# A nanobody against a DUF1844 domain-containing protein

The target was a DUF1844 domain-containing protein from an Acidobacteriota bacterium.

Target sequence: MDTQDQNGISFASFVLSLATTTAVHFGDIPDPNTGKRGEPDLAAAGHIIELIAMLQEKTRGNLSSPEEKLLDDLLYELRLRFVQAQQGDRRIVEP

Starting nanobody, numbered sequentially along the chain: EVQLVESGGGVVQPGGSLRLSCVASRIGRPVLFMAWYRQTPGNQRDWLATIIGDEATNYADSVKGRFTVSRDNAKNTVYLQMNSLRPEDTALYYCRDLVEQYWGQGTLVTVSS

Here is the predicted structure of the unmutated complex.
């Protein structure tokens, strides 16, 4: 079994970088390049979610089982977050 | 619905190390988007680190090189390894599920000589 891509670019690392950018656009984490958290940009977040969905379709039949599961789980999580953000009713509660 | 439990806080000397744990569970699905924050009295919570999936990690400049976030999926646990601790790292540390926006209750870290 081949594990030689541990330090290079992999499909998982690429998709996870897109997911990271989506979290930045939700305003959930700071932009890694500026170190600053911006205002939510749901249009941008939605566009990246659509890109991830397009990748899932274009790679159909060419992914390992862990890669397929990662995409399914990421899309589910990001779409849930997107719906919650569209409602404007964030469930952010101070402890 | 996500349930979050932080642990591992305590008192440690400057230069020391401490490992925080966050058990994050949800029925039927993994919790993929997790982050660590800390808070001092009278201040907003400061983002420290994020882990997405198993390997996508990002860190605040103030902790980069000293703190490491990791995950053990078999235990549904995210860790924050804190090395070279300084008195200014004294704070209440929180984990957070970024998708549903829940916070844990926090675990206190005190760094003092």

All structures and changes in binding were computational predictions, and none was confirmed by measurement.

## CDR3, CDR1 and the target helix bearing Glu77

The first step combined R29T in the binder's CDR1 with V99N in CDR3. Arg29 had rested against target Tyr76, and Val99 against target Glu77, Leu80 and Arg81. The pair was expected to weaken the complex greatly, so the starting design remained the current lead. Thr29 still reached Tyr76, but Asn99 kept only Leu80, and binder Gln101 lost a hydrogen bond to target Asp28. A polar amide may have suited Val99's site poorly, although neither mutation was tested alone.

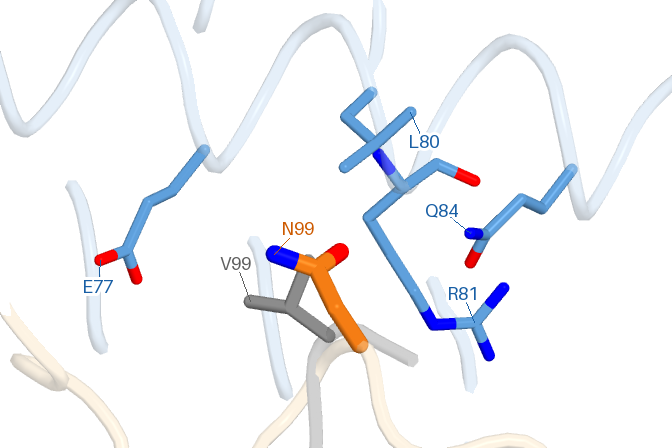
V99N beside target Glu77, Leu80, Arg81 and Gln84, with the old side chain gray, the new one orange and target residues blue. These views use one predicted model apiece and draw its polar contacts as dashes; the text counts only contacts that most of the models share.

E100R reversed the charge of a CDR3 residue that lay against target Leu80. The variant gained predicted affinity and became the current lead. Arg100 retained Leu80 and formed a salt bridge with target Glu77, which gave up its pairing with binder Arg26. Placing a positive charge instead of a negative one beside this acidic helix probably explained the gain.

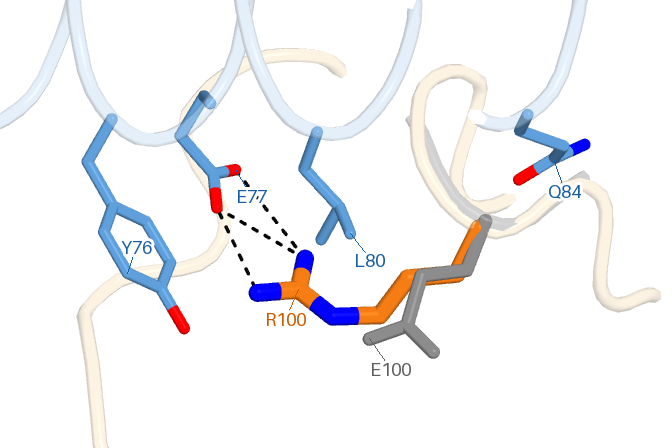
E100R with target Tyr76, Glu77, Leu80 and Gln84.

V99I added a carbon to the binder side chain touching target Glu77, Leu80 and Arg81. According to the prediction, this variant bound about as well as the current lead, which was retained. Ile99 met the same three residues, suggesting that the extra carbon fitted but found nothing new to bind.

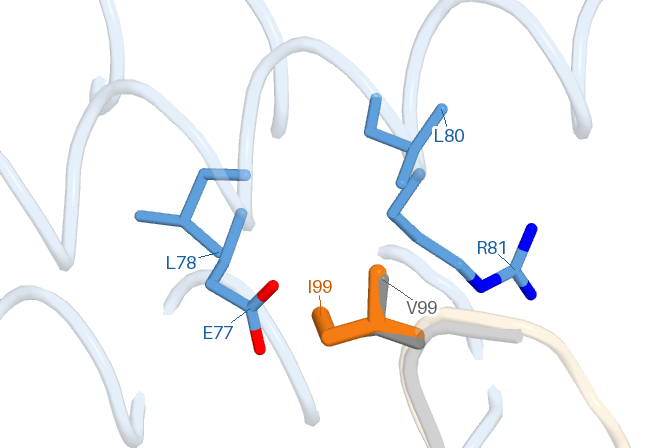
V99I with target Glu77, Leu78, Leu80 and Arg81.

The next step paired V99I with F33L in CDR1, where the phenyl ring had contacted target Ala19, Leu74, Glu77 and Leu78. Following these mutations, predicted binding was sharply reduced, and both were discarded. The binder shifted, leaving Leu33 against target Thr20 and Ile99 against Leu74 and Glu77. Since V99I alone had been neutral, F33L was the likelier cause: leucine was apparently too small to fill the ring's largely hydrophobic site.

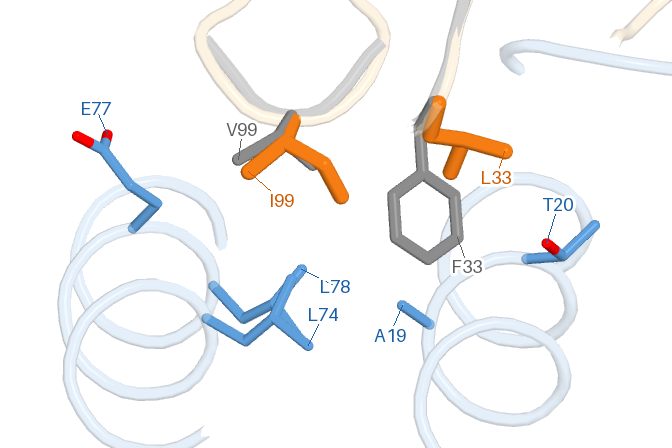
F33L and V99I with target Ala19, Thr20, Leu74, Glu77 and Leu78, the old binder laid onto the new pose.

Q101T shortened a CDR3 side chain that leaned on target Arg81. The mutation was expected to weaken the complex and was not kept. Thr101 instead touched and hydrogen-bonded to target Arg90, while binder Val99 also lost Arg81. The new bond to a loop seemingly failed to repay the lost packing on the helix.

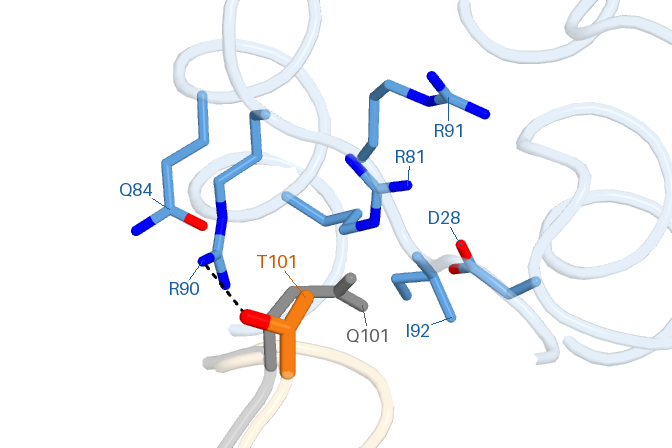
Q101T with target Asp28, Arg81, Gln84 and Arg90.

F33K and L98N were introduced together. Binder Phe33 had occupied its site among target Ala19, Leu74, Glu77 and Leu78, whereas Leu98 in CDR3 only grazed target Asp28, Ile29 and Arg81. The variant lost much of its predicted affinity and was dropped. It could not be placed reliably on the target, so no new contacts could be assigned. Burying a charge among leucines would be costly, but L98N may also have contributed.

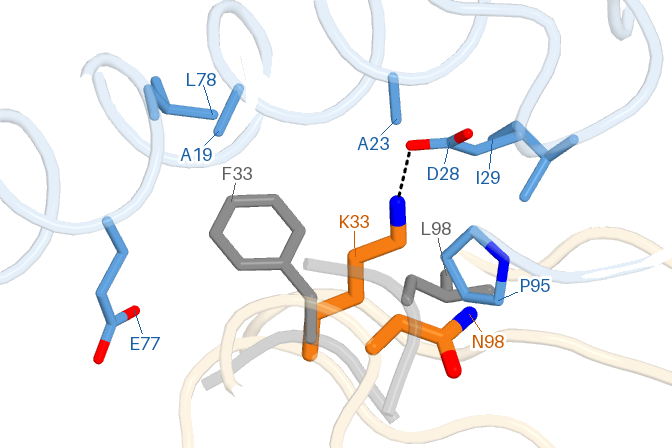
F33K and L98N with target Ala19, Ala23, Asp28, Ile29, Glu77 and Leu78.

## CDR2 and the surface around target Leu16

G53F placed a ring in CDR2, where glycine had only skimmed target Leu16. The prediction had this variant binding less well than the current lead, which stayed in place. Phe53 reached target Leu16 and Leu70, but binder Pro30 lost target Asp73 and binder Leu32 lost target Leu74. The added bulk appeared to buy its contacts at the expense of CDR1.

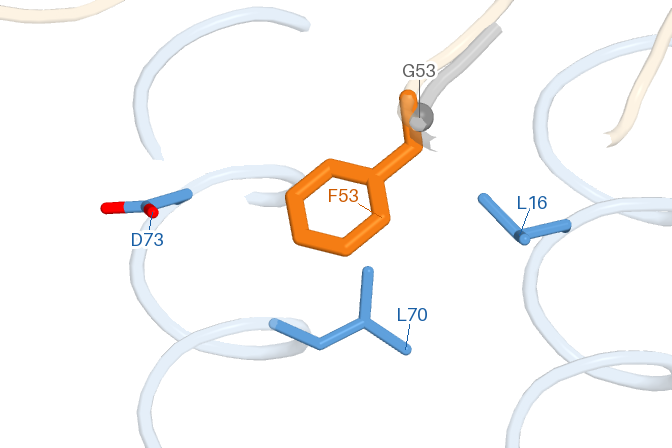
G53F with target Leu16, Leu70 and Asp73.

G53F was then combined with R29A. In the current lead, binder Gly53 lay at the edge of target Leu16, and binder Arg29 made a salt bridge with target Asp73 while resting on Tyr76. Predicted binding was reduced, and the pair was set aside. Ala29 held no stable contact. Phe53 spread across target Leu16, Leu70, Asp73 and Leu74, again with losses at binder Pro30 and Leu32. Because G53F was unfavorable alone, the cost of removing the salt bridge remained unclear.

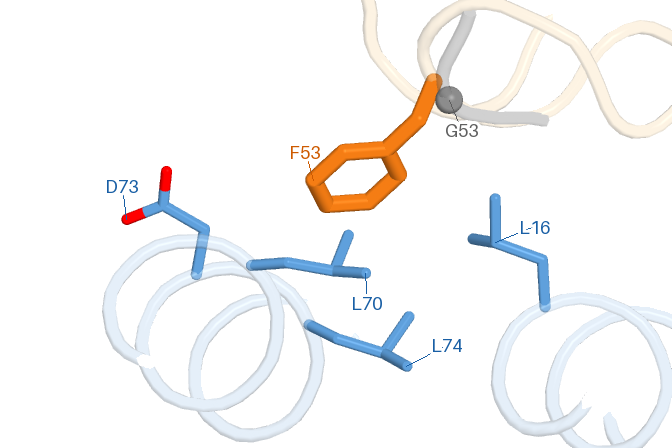
G53F with target Leu16, Leu70, Asp73 and Leu74.

## The target loop at Asp28 and Ile29

The next step joined T50N in CDR2 with L98V in CDR3. Thr50 had sat against target Ile29, and Leu98 had brushed Asp28, Ile29 and Arg81. Together they were expected to weaken the complex severely, and neither was retained. Asn50 scarcely reached Ile29, Val98 settled on Asp28, and binder Phe33 lost target Glu77. Asparagine was plausibly a poor partner for a hydrocarbon side chain, though its effect could not be separated from that of L98V.

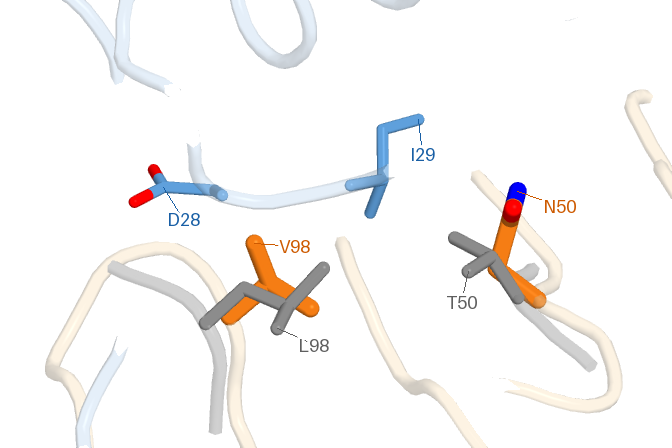
T50N and L98V with target Asp28 and Ile29.

L98Y and V99L enlarged adjacent CDR3 residues, the first loosely touching target Asp28, Ile29 and Arg81, the second seated on Glu77, Leu80 and Arg81. The variant suffered a large loss of predicted affinity and was discarded. Tyr98 pressed more closely on Asp28 and Ile29, while Leu99 lost Leu80. Crowding by the ring or the loss of β-branching at position 99 might have been responsible; the contacts did little to explain so large a drop.

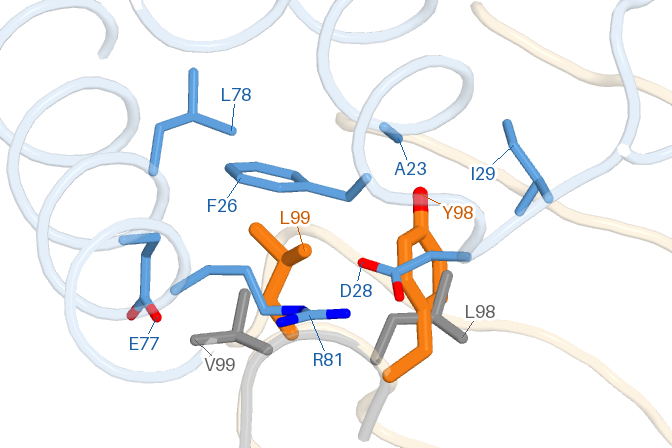
L98Y and V99L with target Asp28, Ile29, Glu77 and Arg81.

## CDR2, CDR1 and the target's helical face

A56V enlarged a CDR2 residue in light contact with target Leu16 and Thr20. According to the prediction, it bound worse than the current lead and was not adopted. Val56 made no lasting contact, although binder Thr57 now met Thr20. The branched side chain may have nudged the loop aside.

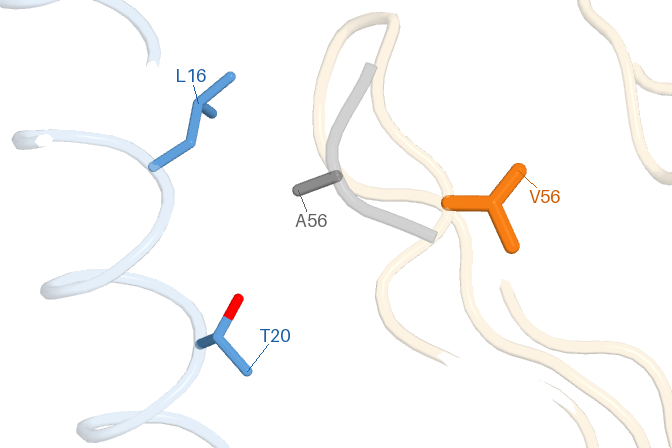
A56V with target Leu16 and Thr20.

L32T altered a CDR1 residue that lay across target Asp73, Leu74 and Glu77, its backbone hydrogen-bonded to Glu77. Following the mutation, modelled binding fell, so leucine was kept. Thr32 preserved the backbone bond and added another hydrogen bond to Glu77, but lost Asp73 and Leu74. Nonpolar coverage seemed to be worth more here than the extra polar interaction.

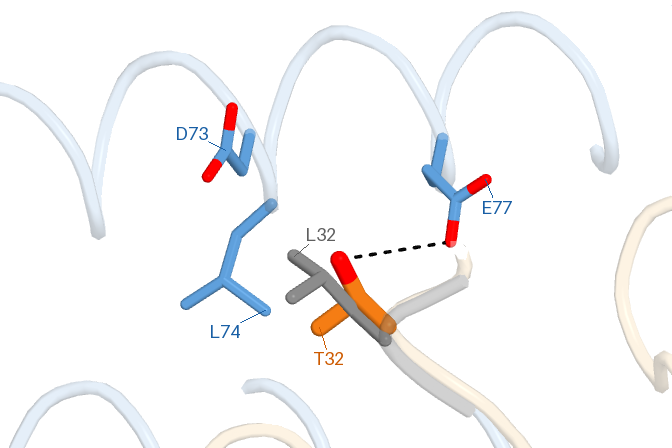
L32T with target Asp73, Leu74 and Glu77.

F33P replaced the binder ring lodged among target Ala19, Leu74, Glu77 and Leu78. It was expected to weaken the complex greatly and was dropped. The binder moved, bringing Pro33 to target Leu16 and pulling binder Arg29 and Leu32 away from several partners. Proline's backbone restraint may have contributed, but the similar shift with F33L suggested that the phenyl ring anchored the pose.

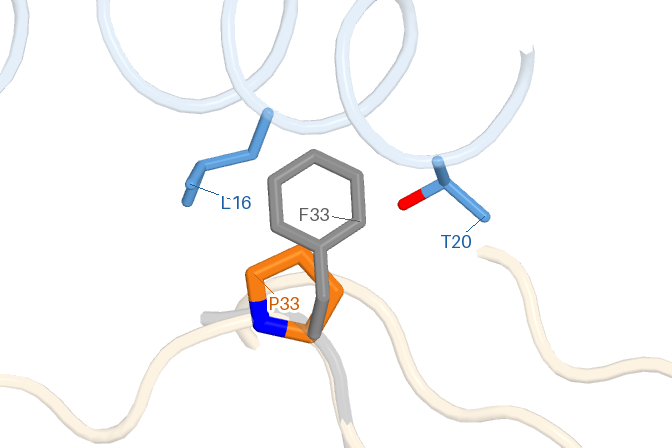
F33P with target Leu16 and Thr20, the old binder laid onto the new pose.

## The CDR3 and CDR2 margins of the interface

R100F exchanged the binder arginine that paired with target Glu77 and rested on Leu80. This variant lost a great deal of predicted affinity, and arginine stayed. Phe100 retained only Leu80. Glutamate, arginine and phenylalanine had all touched that leucine, so arginine's advantage most likely came from its charge.

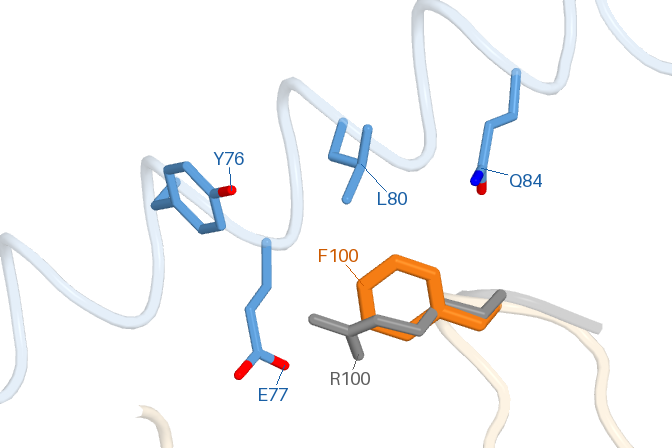
R100F with target Tyr76, Glu77, Leu80 and Gln84.

A56P and L98F changed two lightly engaged binder residues, Ala56 near target Leu16 and Thr20, and Leu98 near target Asp28, Ile29 and Arg81. The prediction placed the variant far below the current lead, and it was abandoned. Pro56 had no persistent partner. Phe98 reached target Ala23 and Ile29, but binder Pro30, Leu32 and Thr50 each lost a contact. Either a stiffened CDR2 or a bulkier CDR3 could have disturbed the fit.

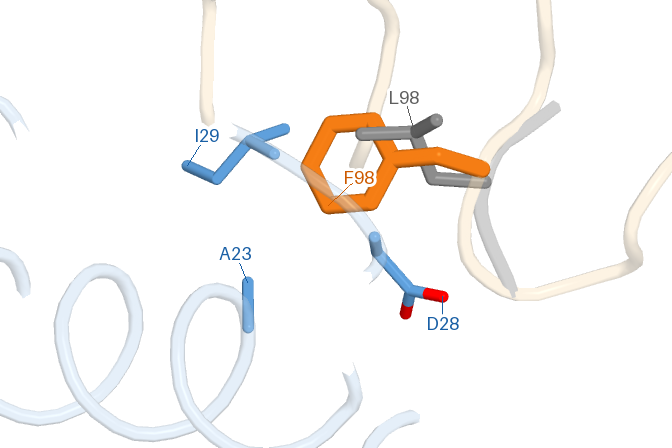
L98F with target Ala23, Asp28 and Ile29.

G53P constrained CDR2 at the glycine bordering target Leu16. Predicted binding was greatly reduced, and glycine was retained. No dependable binding arrangement emerged. Together with G53F, this suggested that the loop needed glycine's small size or backbone freedom.

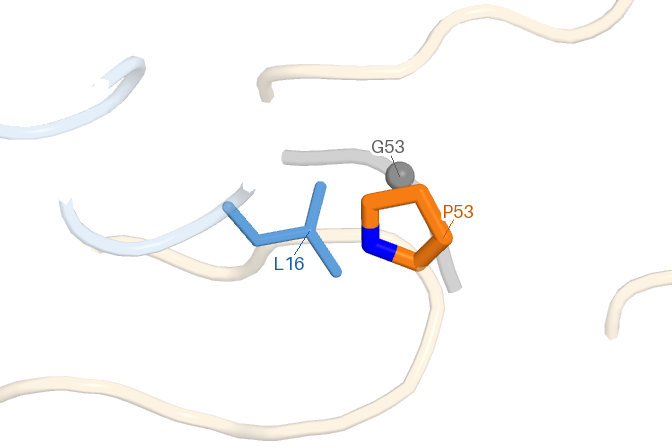
G53P with target Leu16.

## Target Ile29 and the loop bearing Arg90

T50V and Q101D were made together, at binder residues that had contacted target Ile29 and Arg81, respectively. The pair was expected to strengthen the complex and was carried forward as the current lead. Val50 stayed on Ile29, Asp101 lay against target Arg90, and binder Phe33 gained target Ala23, although binder Asp97 came close to the like-charged target Glu77. Replacing a hydroxyl with a methyl plausibly suited Ile29, and a negative charge may have suited Arg90 even without a defined salt bridge. Neither mutation could be credited individually.

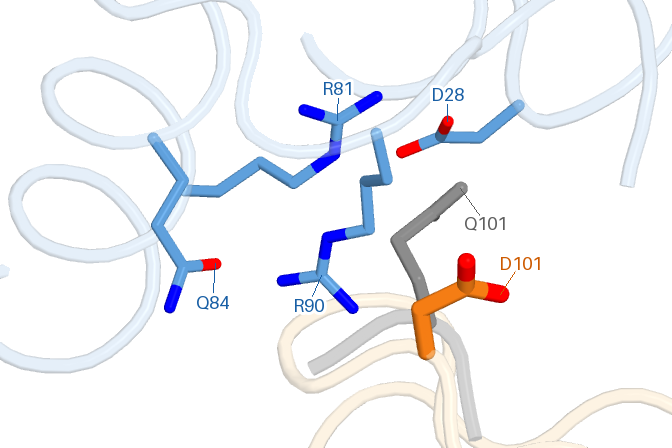
Q101D with target Asp28, Arg81, Gln84 and Arg90.

D101W put an indole in place of the binder aspartate beside target Arg90. The variant lost much of its predicted affinity and was not kept. Trp101 contacted target Ile92 instead, and binder Phe33 lost Ala23. A bulky neutral ring seemed a poor substitute for a small acid in these arginine-rich surroundings.

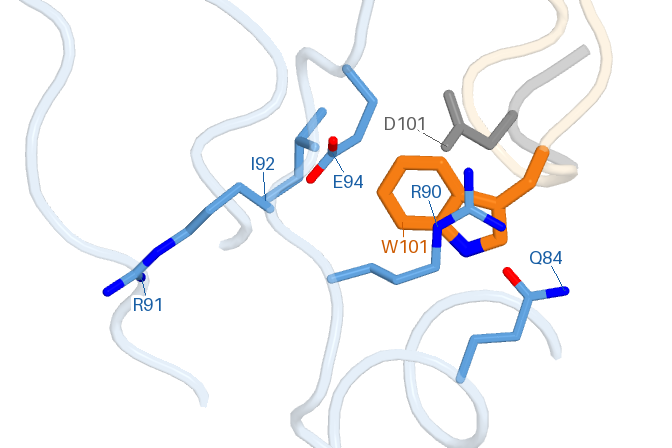
D101W with target Gln84, Arg90, Arg91, Ile92 and Glu94.

## The assembled interface

The best design carried T50V, E100R and Q101D. It was predicted to bind far better than the starting nanobody, with a confidently modelled interface.

Final sequence: EVQLVESGGGVVQPGGSLRLSCVASRIGRPVLFMAWYRQTPGNQRDWLAVIIGDEATNYADSVKGRFTVSRDNAKNTVYLQMNSLRPEDTALYYCRDLVRDYWGQGTLVTVSS

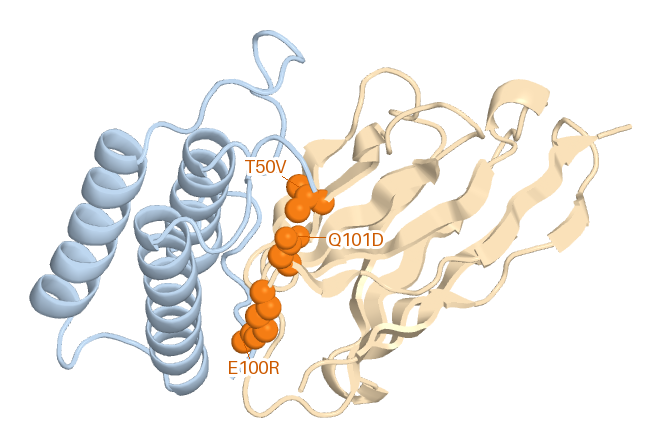
The final complex, with the target pale blue, the binder pale orange and side chains that differ from the start as orange spheres.

The predictions favored a hydrophobic center with complementary charges around it. At the center, binder Phe33 supplied an aromatic ring to target Ala19, Ala23, Leu74, Glu77 and Leu78, and binder Leu32 covered Asp73 and Leu74. Binder position 99 accepted valine or isoleucine against target Glu77, Leu80 and Arg81. The target's acidic helix favored arginine at binder position 100 for Glu77, while binder Arg29 paired with Asp73, though its value was never isolated. Binder Val50 against target Ile29 and binder Asp101 beside target Arg90 were favored as a pair.

The predictions disfavored smaller or polar residues at binder positions 32 and 33, added bulk or proline at Gly53, enlargement of Ala56, and aromatic rings at 100 or 101. Every variant replacing Leu98 also fared badly, though always with a second mutation. New contacts tended not to help when they displaced those already made by CDR1 and CDR3.